User: The target is a ComF family protein from Bacteroidota, possibly a single domain of it, and the binder is a nanobody.

Target: MVYGSAKRYAADFLSLFYPRLCNGCKRALIQDEECLCSFCRYELPFTKIHNDRENSMSQVFWGRVDIETATALFYFQKGGKVQNLIHQFKYRGKTEIGIYLGKLLGRQLKNHPVWEPVDVIVPVPLHEKKQFKRGFNQSEVFGRGIRETFGRPMITDNLVRISRTGTQTRKARFKRWENVETVFSIKTPDTFRGKNVLLIDDVITTGSTLEACAQKLKAVKGVKVWLATIAMSV

Starting nanobody: EVQLVESGGGVVQPGGSLRLSCAASGFTSDDYSDYWYRQAAGIERELIATIMPSGKTKYVDSVKGRFTISRDNSENTMYLQMNSLRAEDTGLYYCARRILPRPGVQYWGQGTLVTVSS

Predicted structure:
Amino acid sequence: MVYGSAKRYAADFLSLFYPRLCNGCKRALIQDEECLCSFCRYELPFTKIHNDRENSMSQVFWGRVDIETATALFYFQKGGKVQNLIHQFKYRGKTEIGIYLGKLLGRQLKNHPVWEPVDVIVPVPLHEKKQFKRGFNQSEVFGRGIRETFGRPMITDNLVRISRTGTQTRKARFKRWENVETVFSIKTPDTFRGKNVLLIDDVITTGSTLEACAQKLKAVKGVKVWLATIAMSV
Amino acid sequence: EVQLVESGGGVVQPGGSLRLSCAASGFTSDDYSDYWYRQAAGIERELIATIMPSGKTKYVDSVKGRFTISRDNSENTMYLQMNSLRAEDTGLYYCARRILPRPGVQYWGQGTLVTVSS
């Protein structure tokens, strides 16, 4: 192919001046590499807990909310490579990192007996102050990558975060437990009716956000919930 | 006012069986999850079994197949049937309850001792 050969030579020439760099170690990427070089990719601390229905992440939710299972792509270690990638993704606007990590997860879930029943992907909505400051929802960007390799549609702008700073919200705060439940709402419940939902977020800490979102989704008749994140603490 | 009280602990030989009971009183909510925890001497309390409001149960690997959590709502009592007991099952066993959707476990029993020894 004349076009393919010319494109390759032009790309090689430009790479001498504008190389694509590994987001892990900053060395130049070769043509087969995306986002991370093969060495950094190999070093990623994959949990692989998606293989077991009852795993260390799903146990977080025992007695809290009835989910089918959960997974995290990586173990989170302070000062580690995953923390650095997530920081670049969230705070330096490197959305290609989020998409890449989503593709990795989607490959783990594709054709997997435990995950195949999933019908749709739903990202945890970001608090609106953080979304305004960043210009994107990191869970939605992660979901774009998952959608590409897992092959399930993603539904956005249906599970939403309610602002807690509204005057009526302040006047309605009489019950001590309602803060978690009143943060999230579903605009069009019929969209989820009977669906197997994969609820996604970037990092699990206490699990409270995922729990609150899963509770709202499960209030819709027939909904079952799977959970996935980029990272979890050990 | 509200209380969880365990009973049924005791000394048993390896391979034996024991049934723990947890009597609940003073609770008005119907929407709760119940738990069994155990604590061996000198270590942190560990979750071993959960029963959801739906009746679904979950077990950690170390007790799966040997222990069964159940609940009798007419008697306000939850149970832990422990079979094929091992020395490492020795410890204080606590029942616990979480009123949904509130965060965290809110109510704990006082504990009942299980000793598995020859």
């Amino acid at each position: 192919m004349v076009y393919g050969s010319a494109k390759r030579y032009a790309a090689d020439f430009l790479s001498l001046f504008y190389p694509r760099l590994c987001n892990g170690c900053k060395r130049a990427l070769i043509q087969d590499e995306e986002c991370l070089c093969s060495f950094c990719r190999y070093e990623l601390p994959f949990t692989k807990i998606h293989n077991d229905r009852e795993n260390s992440m799903s146990q977080v939710f025992w007695g809290r909310v009835d989910i089918e299972t959960a997974t995290a792509l990586f173990y989170f270690q302070k000062g580690g490579k995953v923390q650095n990638l997530i920081h670049q993704f969230k705070y330096r606007g490197k959305t290609e990192i989020g998409i890449y990590l989503g593709k990795l997860l989607g490959r783990q879930l594709k054709n997997h007996p435990v995950w195949e029943p999933v019908d749709v992907i739903v990202p945890v909505p970001l608090h609106e102050k953080k979304q305004f400051k960043r210009g994107f929802n990191q869970s939605e960007v992660f979901g774009r990558g998952i959608r590409e390799t897992f092959g399930r549609p993603m539904i956005t702008d249906n599970l939403v975060r309610i602002s807690r700073t509204g005057t009526q919200t302040r006047k309605a705060r009489f019950k001590r437990w309602e803060n978690v439940e009143t943060v999230f709402s579903i605009k069009t419940p019929d969209t989820f009716r009977g669906k197997n939902v994969l609820l996604i977020d970037d990092v699990i800490t206490t699990g409270s956000t995922l729990e609150a979102c899963a509770q709202k989704l499960k209030a819709v008749k027939g909904v079952k919930v799977w959970l996935a994140t980029i990272a979890m603490s050990v | 006012e509200v209380q969880l009280v365990e009973s049924g602990g005791g000394v048993v030989q390896p391979g034996g069986s024991l049934r723990l009971s947890c009597a609940a009183s003073g609770f008005t909510s119907d929407d709760y999850s119940d738990y069994w925890y155990r604590q061996a001497a000198g270590i942190e309390r560990e979750l071993i079994a959960t029963i959801m409001p739906s009746g679904k149960t979950k077990y950690v690997d170390s007790v799966k197949g040997r222990f069964t959590i159940s609940r009798d709502n007419s008697e306000n009592t939850m149970y832990l049937q422990m079979n094929s007991l091992r020395a490492e099952d020795t410890g204080l066993y606590y029942c616990a309850r979480r009123i949904l959707p509130r965060p965290g476990v809110q109510y704990w029993g006082q504990g009942t001792l299980v000793t598995v020894s020859s």

Where do they meet?

Advisor: The site comprises the target's loop from Trp62 to Ile67, with Glu54 and the helical Gln215 nearby. All structures and binding effects here are computed, not measured. Numbering is sequential along each chain, with no antibody scheme. Each variant is built on and compared with the best design so far, the parent.

User: Is Ser33 to Ala with Pro101 to Ser expected to keep, gain or lose binding?

Advisor: It is predicted to lose binding. In the parent, CDR1's Ser33 rests against target Gly63 and hydrogen-bonds to its backbone, while CDR3's Pro101 only grazes target Glu211 and Gln215. The variant cannot be placed reliably. The missing hydroxyl at 33 may matter, but the two replacements are not separated.

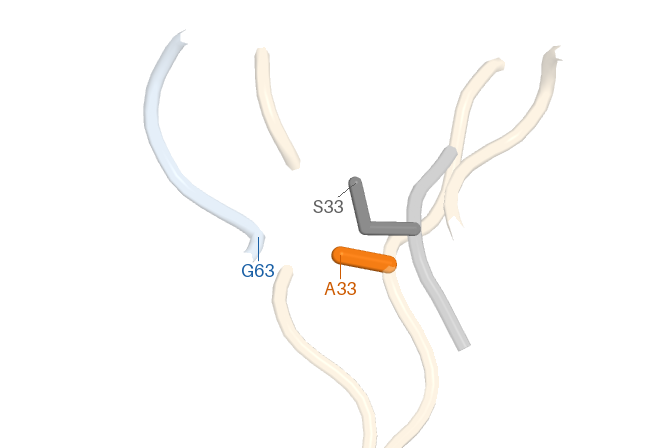
Ser33 to Ala, with the old side chain gray, the new one orange and target Gly63 blue. These views use one predicted model apiece and draw its polar contacts as dashes; only those that persist from model to model count as bonds in the text.

User: In what direction, if any, would Ser33 to Asp move binding?

Advisor: Downward, by prediction, with an uncertain binding position. A carboxylate cannot donate a hydrogen bond as serine can, so it probably suits the target's Gly63 backbone poorly.

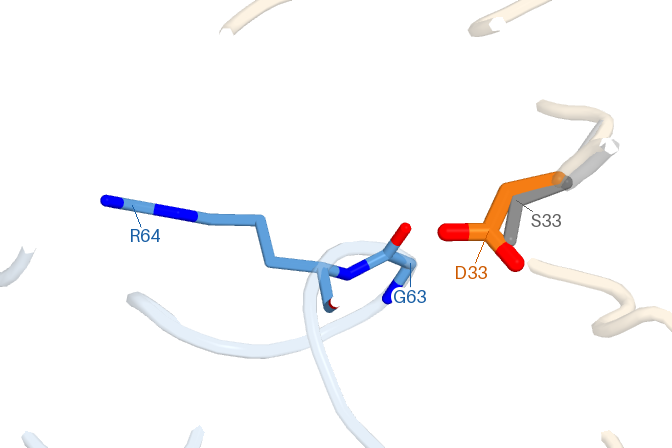
Ser33 to Asp, overlaid on the parent's pose, beside target Gly63 and Arg64.

User: Any binding penalty from Leu100 to Arg?

Advisor: Yes, a predicted penalty. Leu100 in CDR3 lies against target Arg64, and the variant has no dependable pose. Repulsion between the two arginines is a plausible cause.

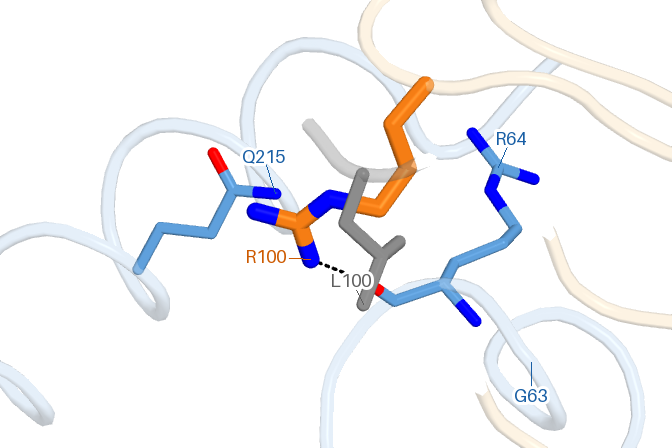
Leu100 to Arg, with target Gly63, Arg64 and Gln215.

User: How does Ser33 to Gly alter recognition of the target?

Advisor: Modelled recognition worsens, and the docking becomes uncertain. Glycine has no side chain to touch or hydrogen-bond to target Gly63, which suggests that serine's contacts matter.

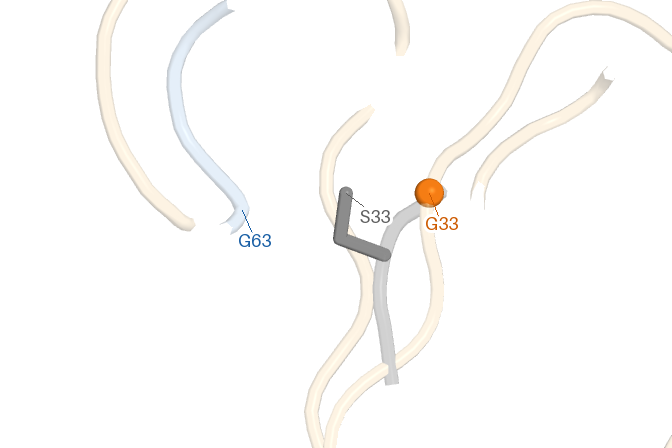
Ser33 to Gly, beside target Gly63.

User: Does Ser54 to Asn reduce affinity?

Advisor: No, predicted affinity increases, and Asn54 is carried forward. Both side chains at this CDR2 position just brush target Asp66, while the binder's Leu100 loses its packing against target Arg64. These contacts do not explain the gain.

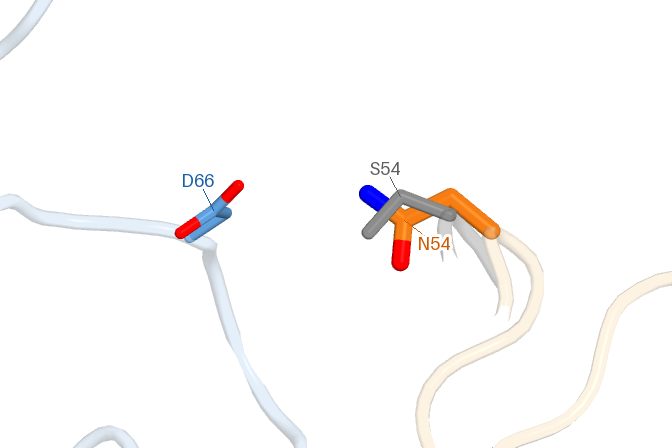
Ser54 to Asn, beside target Asp66.

User: Does Tyr35 to Met with Met52 to Trp leave affinity intact?

Advisor: No, computed affinity drops sharply. Tyr35 in CDR1 hydrogen-bonds to the target's Gly63 backbone, and Met52 in CDR2 lies across target Gly63, Val65 and Asp66. No convincing complex emerges for the variant. The lost hydroxyl, the bulky indole or both could be responsible.

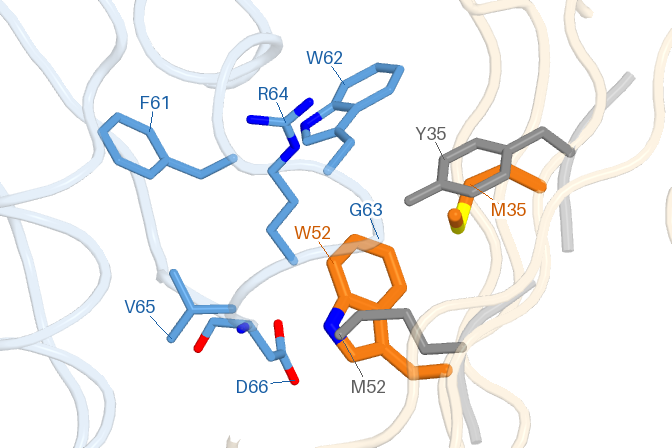
Tyr35 to Met and Met52 to Trp, with target residues Phe61 through Asp66.

User: Is Lys58 to Asn expected to keep, gain or lose binding?

Advisor: It is expected to gain binding, and becomes the parent. This CDR2 position gives up a salt bridge to target Glu54 but stays against target Trp62. Meanwhile, the binder's Lys56 gains a hydrogen bond to the target's Ile67 backbone. The shorter, neutral side chain may let CDR2 settle better along the loop.

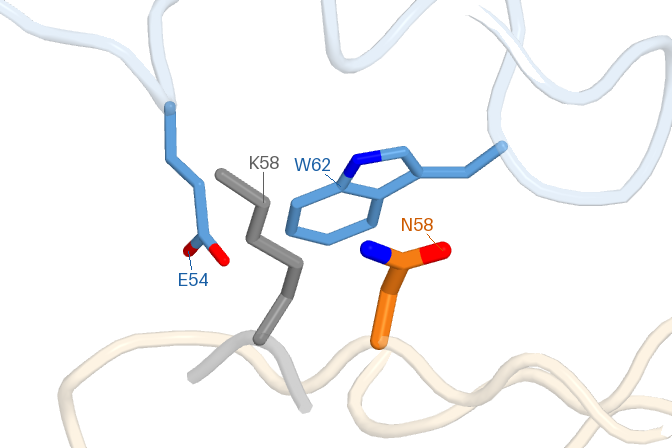
Lys58 to Asn, with target Glu54 and Trp62.

User: Which way, if any, would Ser33 to Thr move binding?

Advisor: Downward, in the prediction. Threonine keeps both the hydrogen bond and the packing with target Gly63, so the contacts offer no explanation. Its extra methyl may be awkward so close to the backbone.

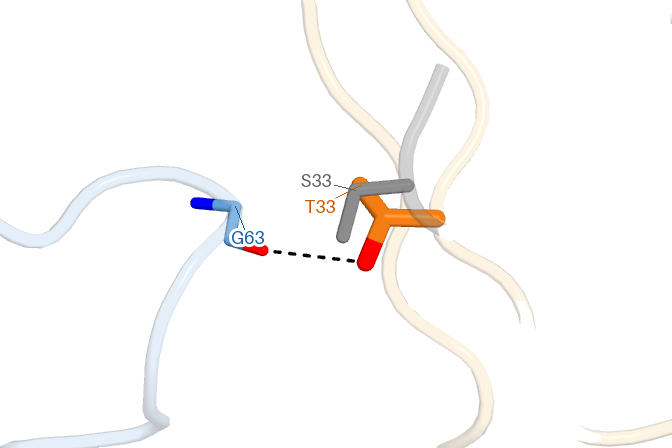
Ser33 to Thr, beside target Gly63.

User: Any binding penalty from Thr57 to Arg with Gln106 to Met?

Advisor: None; it's a predicted bonus, and both replacements are kept. Neither position 57 in CDR2 nor 106 in CDR3 touches the target consistently, before or after. The binder's Tyr35 gains a hydrogen bond to the target's Trp62 backbone, so the effect may be indirect. Neither replacement can take the credit alone.

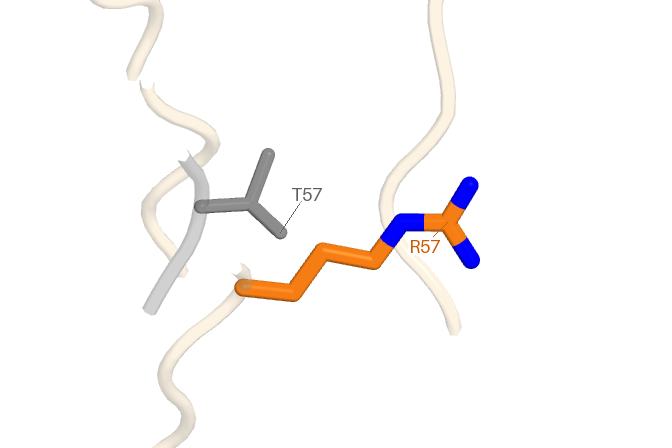
Thr57 to Arg, with no target residue close enough to draw.

User: How does Asn58 to Lys alter recognition?

Advisor: Predicted recognition worsens. Contact with target Trp62 persists and the salt bridge to target Glu54 returns, but the binder's Lys56 loses its hydrogen bond to target Ile67. This mirrors the earlier exchange, suggesting that the arrangement with the backbone bond is worth more than this charge pair.

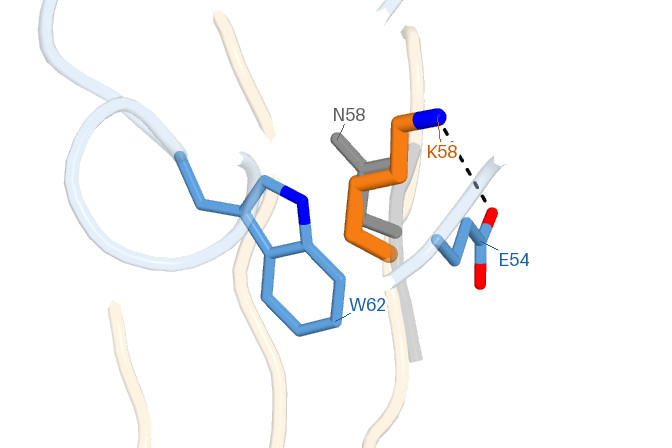
Asn58 to Lys, with target Glu54 and Trp62.

User: Does Tyr35 to His reduce affinity?

Advisor: Yes, modelled affinity decreases. Histidine still rests on target Gly63 but loses tyrosine's backbone hydrogen bonds to that residue and Trp62, probably because it is shorter. New contacts do not make up for this: the binder's Asn58 hydrogen-bonds to target Trp62, and its Leu100 and Pro101 settle against target Arg64 and Gln215, respectively.

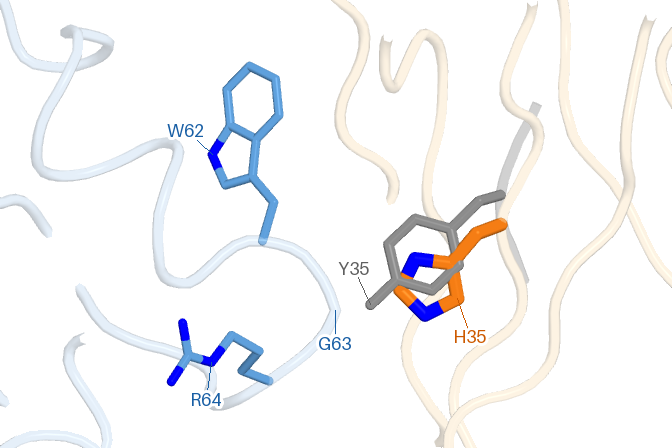
Tyr35 to His, with target Trp62, Gly63 and Arg64.

User: Does Ser33 to Tyr leave affinity intact?

Advisor: No, predicted affinity falls steeply, and the nanobody has no reliable placement. Tyrosine retains a hydroxyl, but its ring probably cannot fit where serine meets target Gly63.

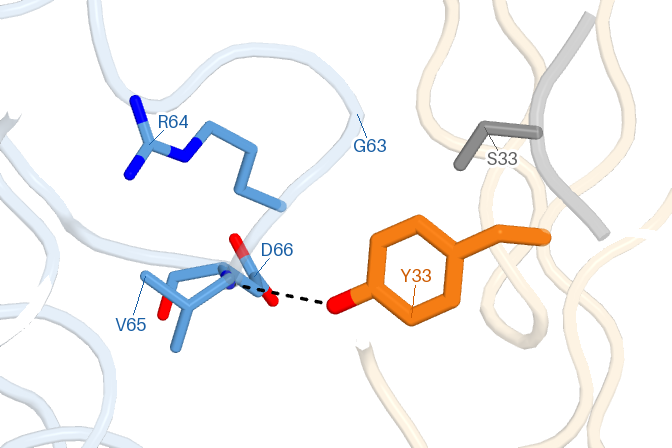
Ser33 to Tyr, with target residues Gly63 through Asp66.

User: Is Met52 to Lys expected to keep, gain or lose binding?

Advisor: A large loss is expected, with the pose left in doubt. Methionine covers target Gly63, Val65 and Asp66 with a flexible, nonpolar chain. Burying a charge there likely costs more than attraction to that aspartate could repay.

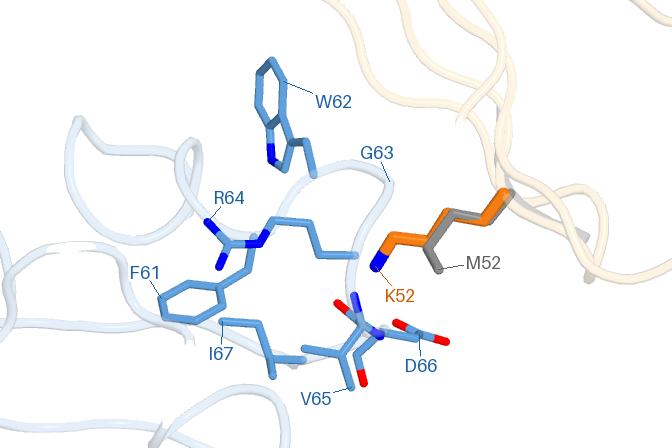
Met52 to Lys, overlaid on the parent's pose, with target residues Phe61 through Ile67.

User: In what direction, if any, would Arg57 to Glu move binding?

Advisor: No direction; computed binding stays about level, and the parent keeps Arg57. Neither residue makes a lasting target contact, so the sign of the charge here seems unimportant.

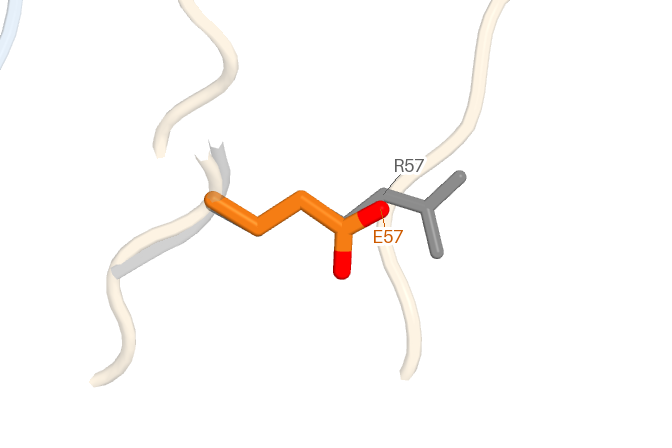
Arg57 to Glu, with no target residue near enough to show.

User: Any binding penalty from Arg57 to Thr with Asn58 to Lys?

Advisor: Yes, a predicted penalty. Position 57 still has no stable contact. Lys58 again touches target Trp62 and pairs with target Glu54, while the bond from binder Lys56 to target Ile67 disappears. Lys58 alone is already unfavorable, so Thr57 need not be to blame.

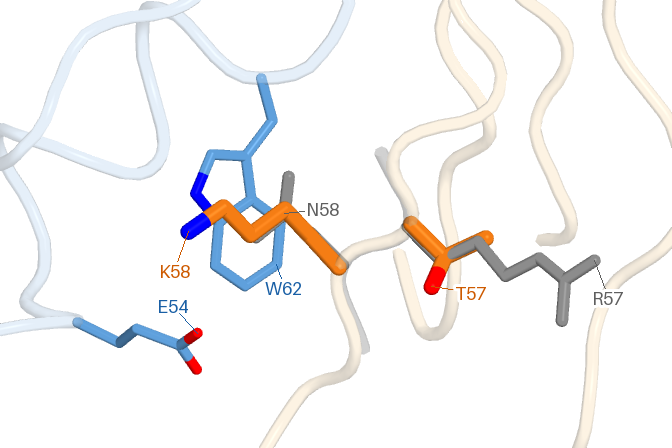
Arg57 to Thr and Asn58 to Lys, with target Glu54 and Trp62.

User: How does Leu100 to Phe alter recognition?

Advisor: Modelled recognition is essentially unchanged, so Leu100 stays. In this parent, leucine only skims target Gly63 and Arg64, and phenylalanine adds a faint touch on target Gln215. The binder's Tyr35 loses its hydrogen bond to target Trp62, without an evident net cost.

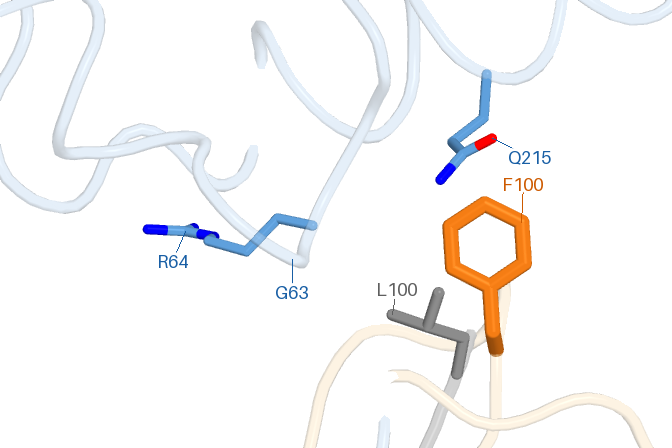
Leu100 to Phe, with target Gly63, Arg64 and Gln215.

User: Does Lys56 to Tyr reduce affinity?

Advisor: Yes, predicted affinity decreases greatly. Lys56 in CDR2 lies against target Asp66, forms a salt bridge with it and hydrogen-bonds to the target's Ile67 backbone. The variant has no trustworthy pose, probably because a neutral ring cannot do all three jobs.

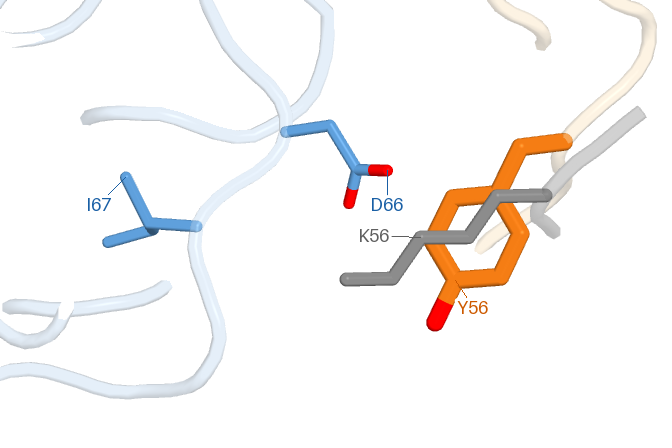
Lys56 to Tyr, with target Asp66 and Ile67.

User: Which design is best overall?

Advisor: The one combining Ser54 to Asn, Thr57 to Arg, Lys58 to Asn and Gln106 to Met. It is predicted to bind far better than the starting nanobody. Its interface is confidently modelled, and there Asn54 hydrogen-bonds to target Asp66, a possible reason for that replacement's benefit.

Final nanobody: EVQLVESGGGVVQPGGSLRLSCAASGFTSDDYSDYWYRQAAGIERELIATIMPNGKRNYVDSVKGRFTISRDNSENTMYLQMNSLRAEDTGLYYCARRILPRPGVMYWGQGTLVTVSS

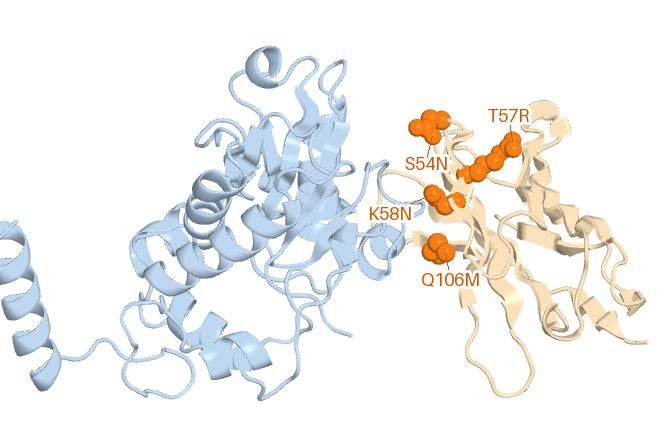
The whole final complex, with the target pale blue, the binder pale orange and the replaced side chains as orange spheres.

User: What does this target want from a binder?

Advisor: The predictions favor a close fit to the target's loop from Trp62 to Ile67, with hydrogen bonds to its backbone. On the binder, that means a small hydroxyl at Ser33, a long-reaching one at Tyr35, flexible nonpolar packing at Met52 and a positive hydrogen-bond donor at Lys56. Neutral asparagines are preferred at 54 and 58. Arg57 and Met106 help as a pair, though 57 also accepts glutamate, and 100 accepts leucine or phenylalanine.

They disfavor shrinking, enlarging or charging Ser33, as well as histidine at 35, lysine at 52, tyrosine at 56 and arginine at 100. They also disfavor lysine at 58, whose salt bridge comes with the loss of a backbone hydrogen bond nearby.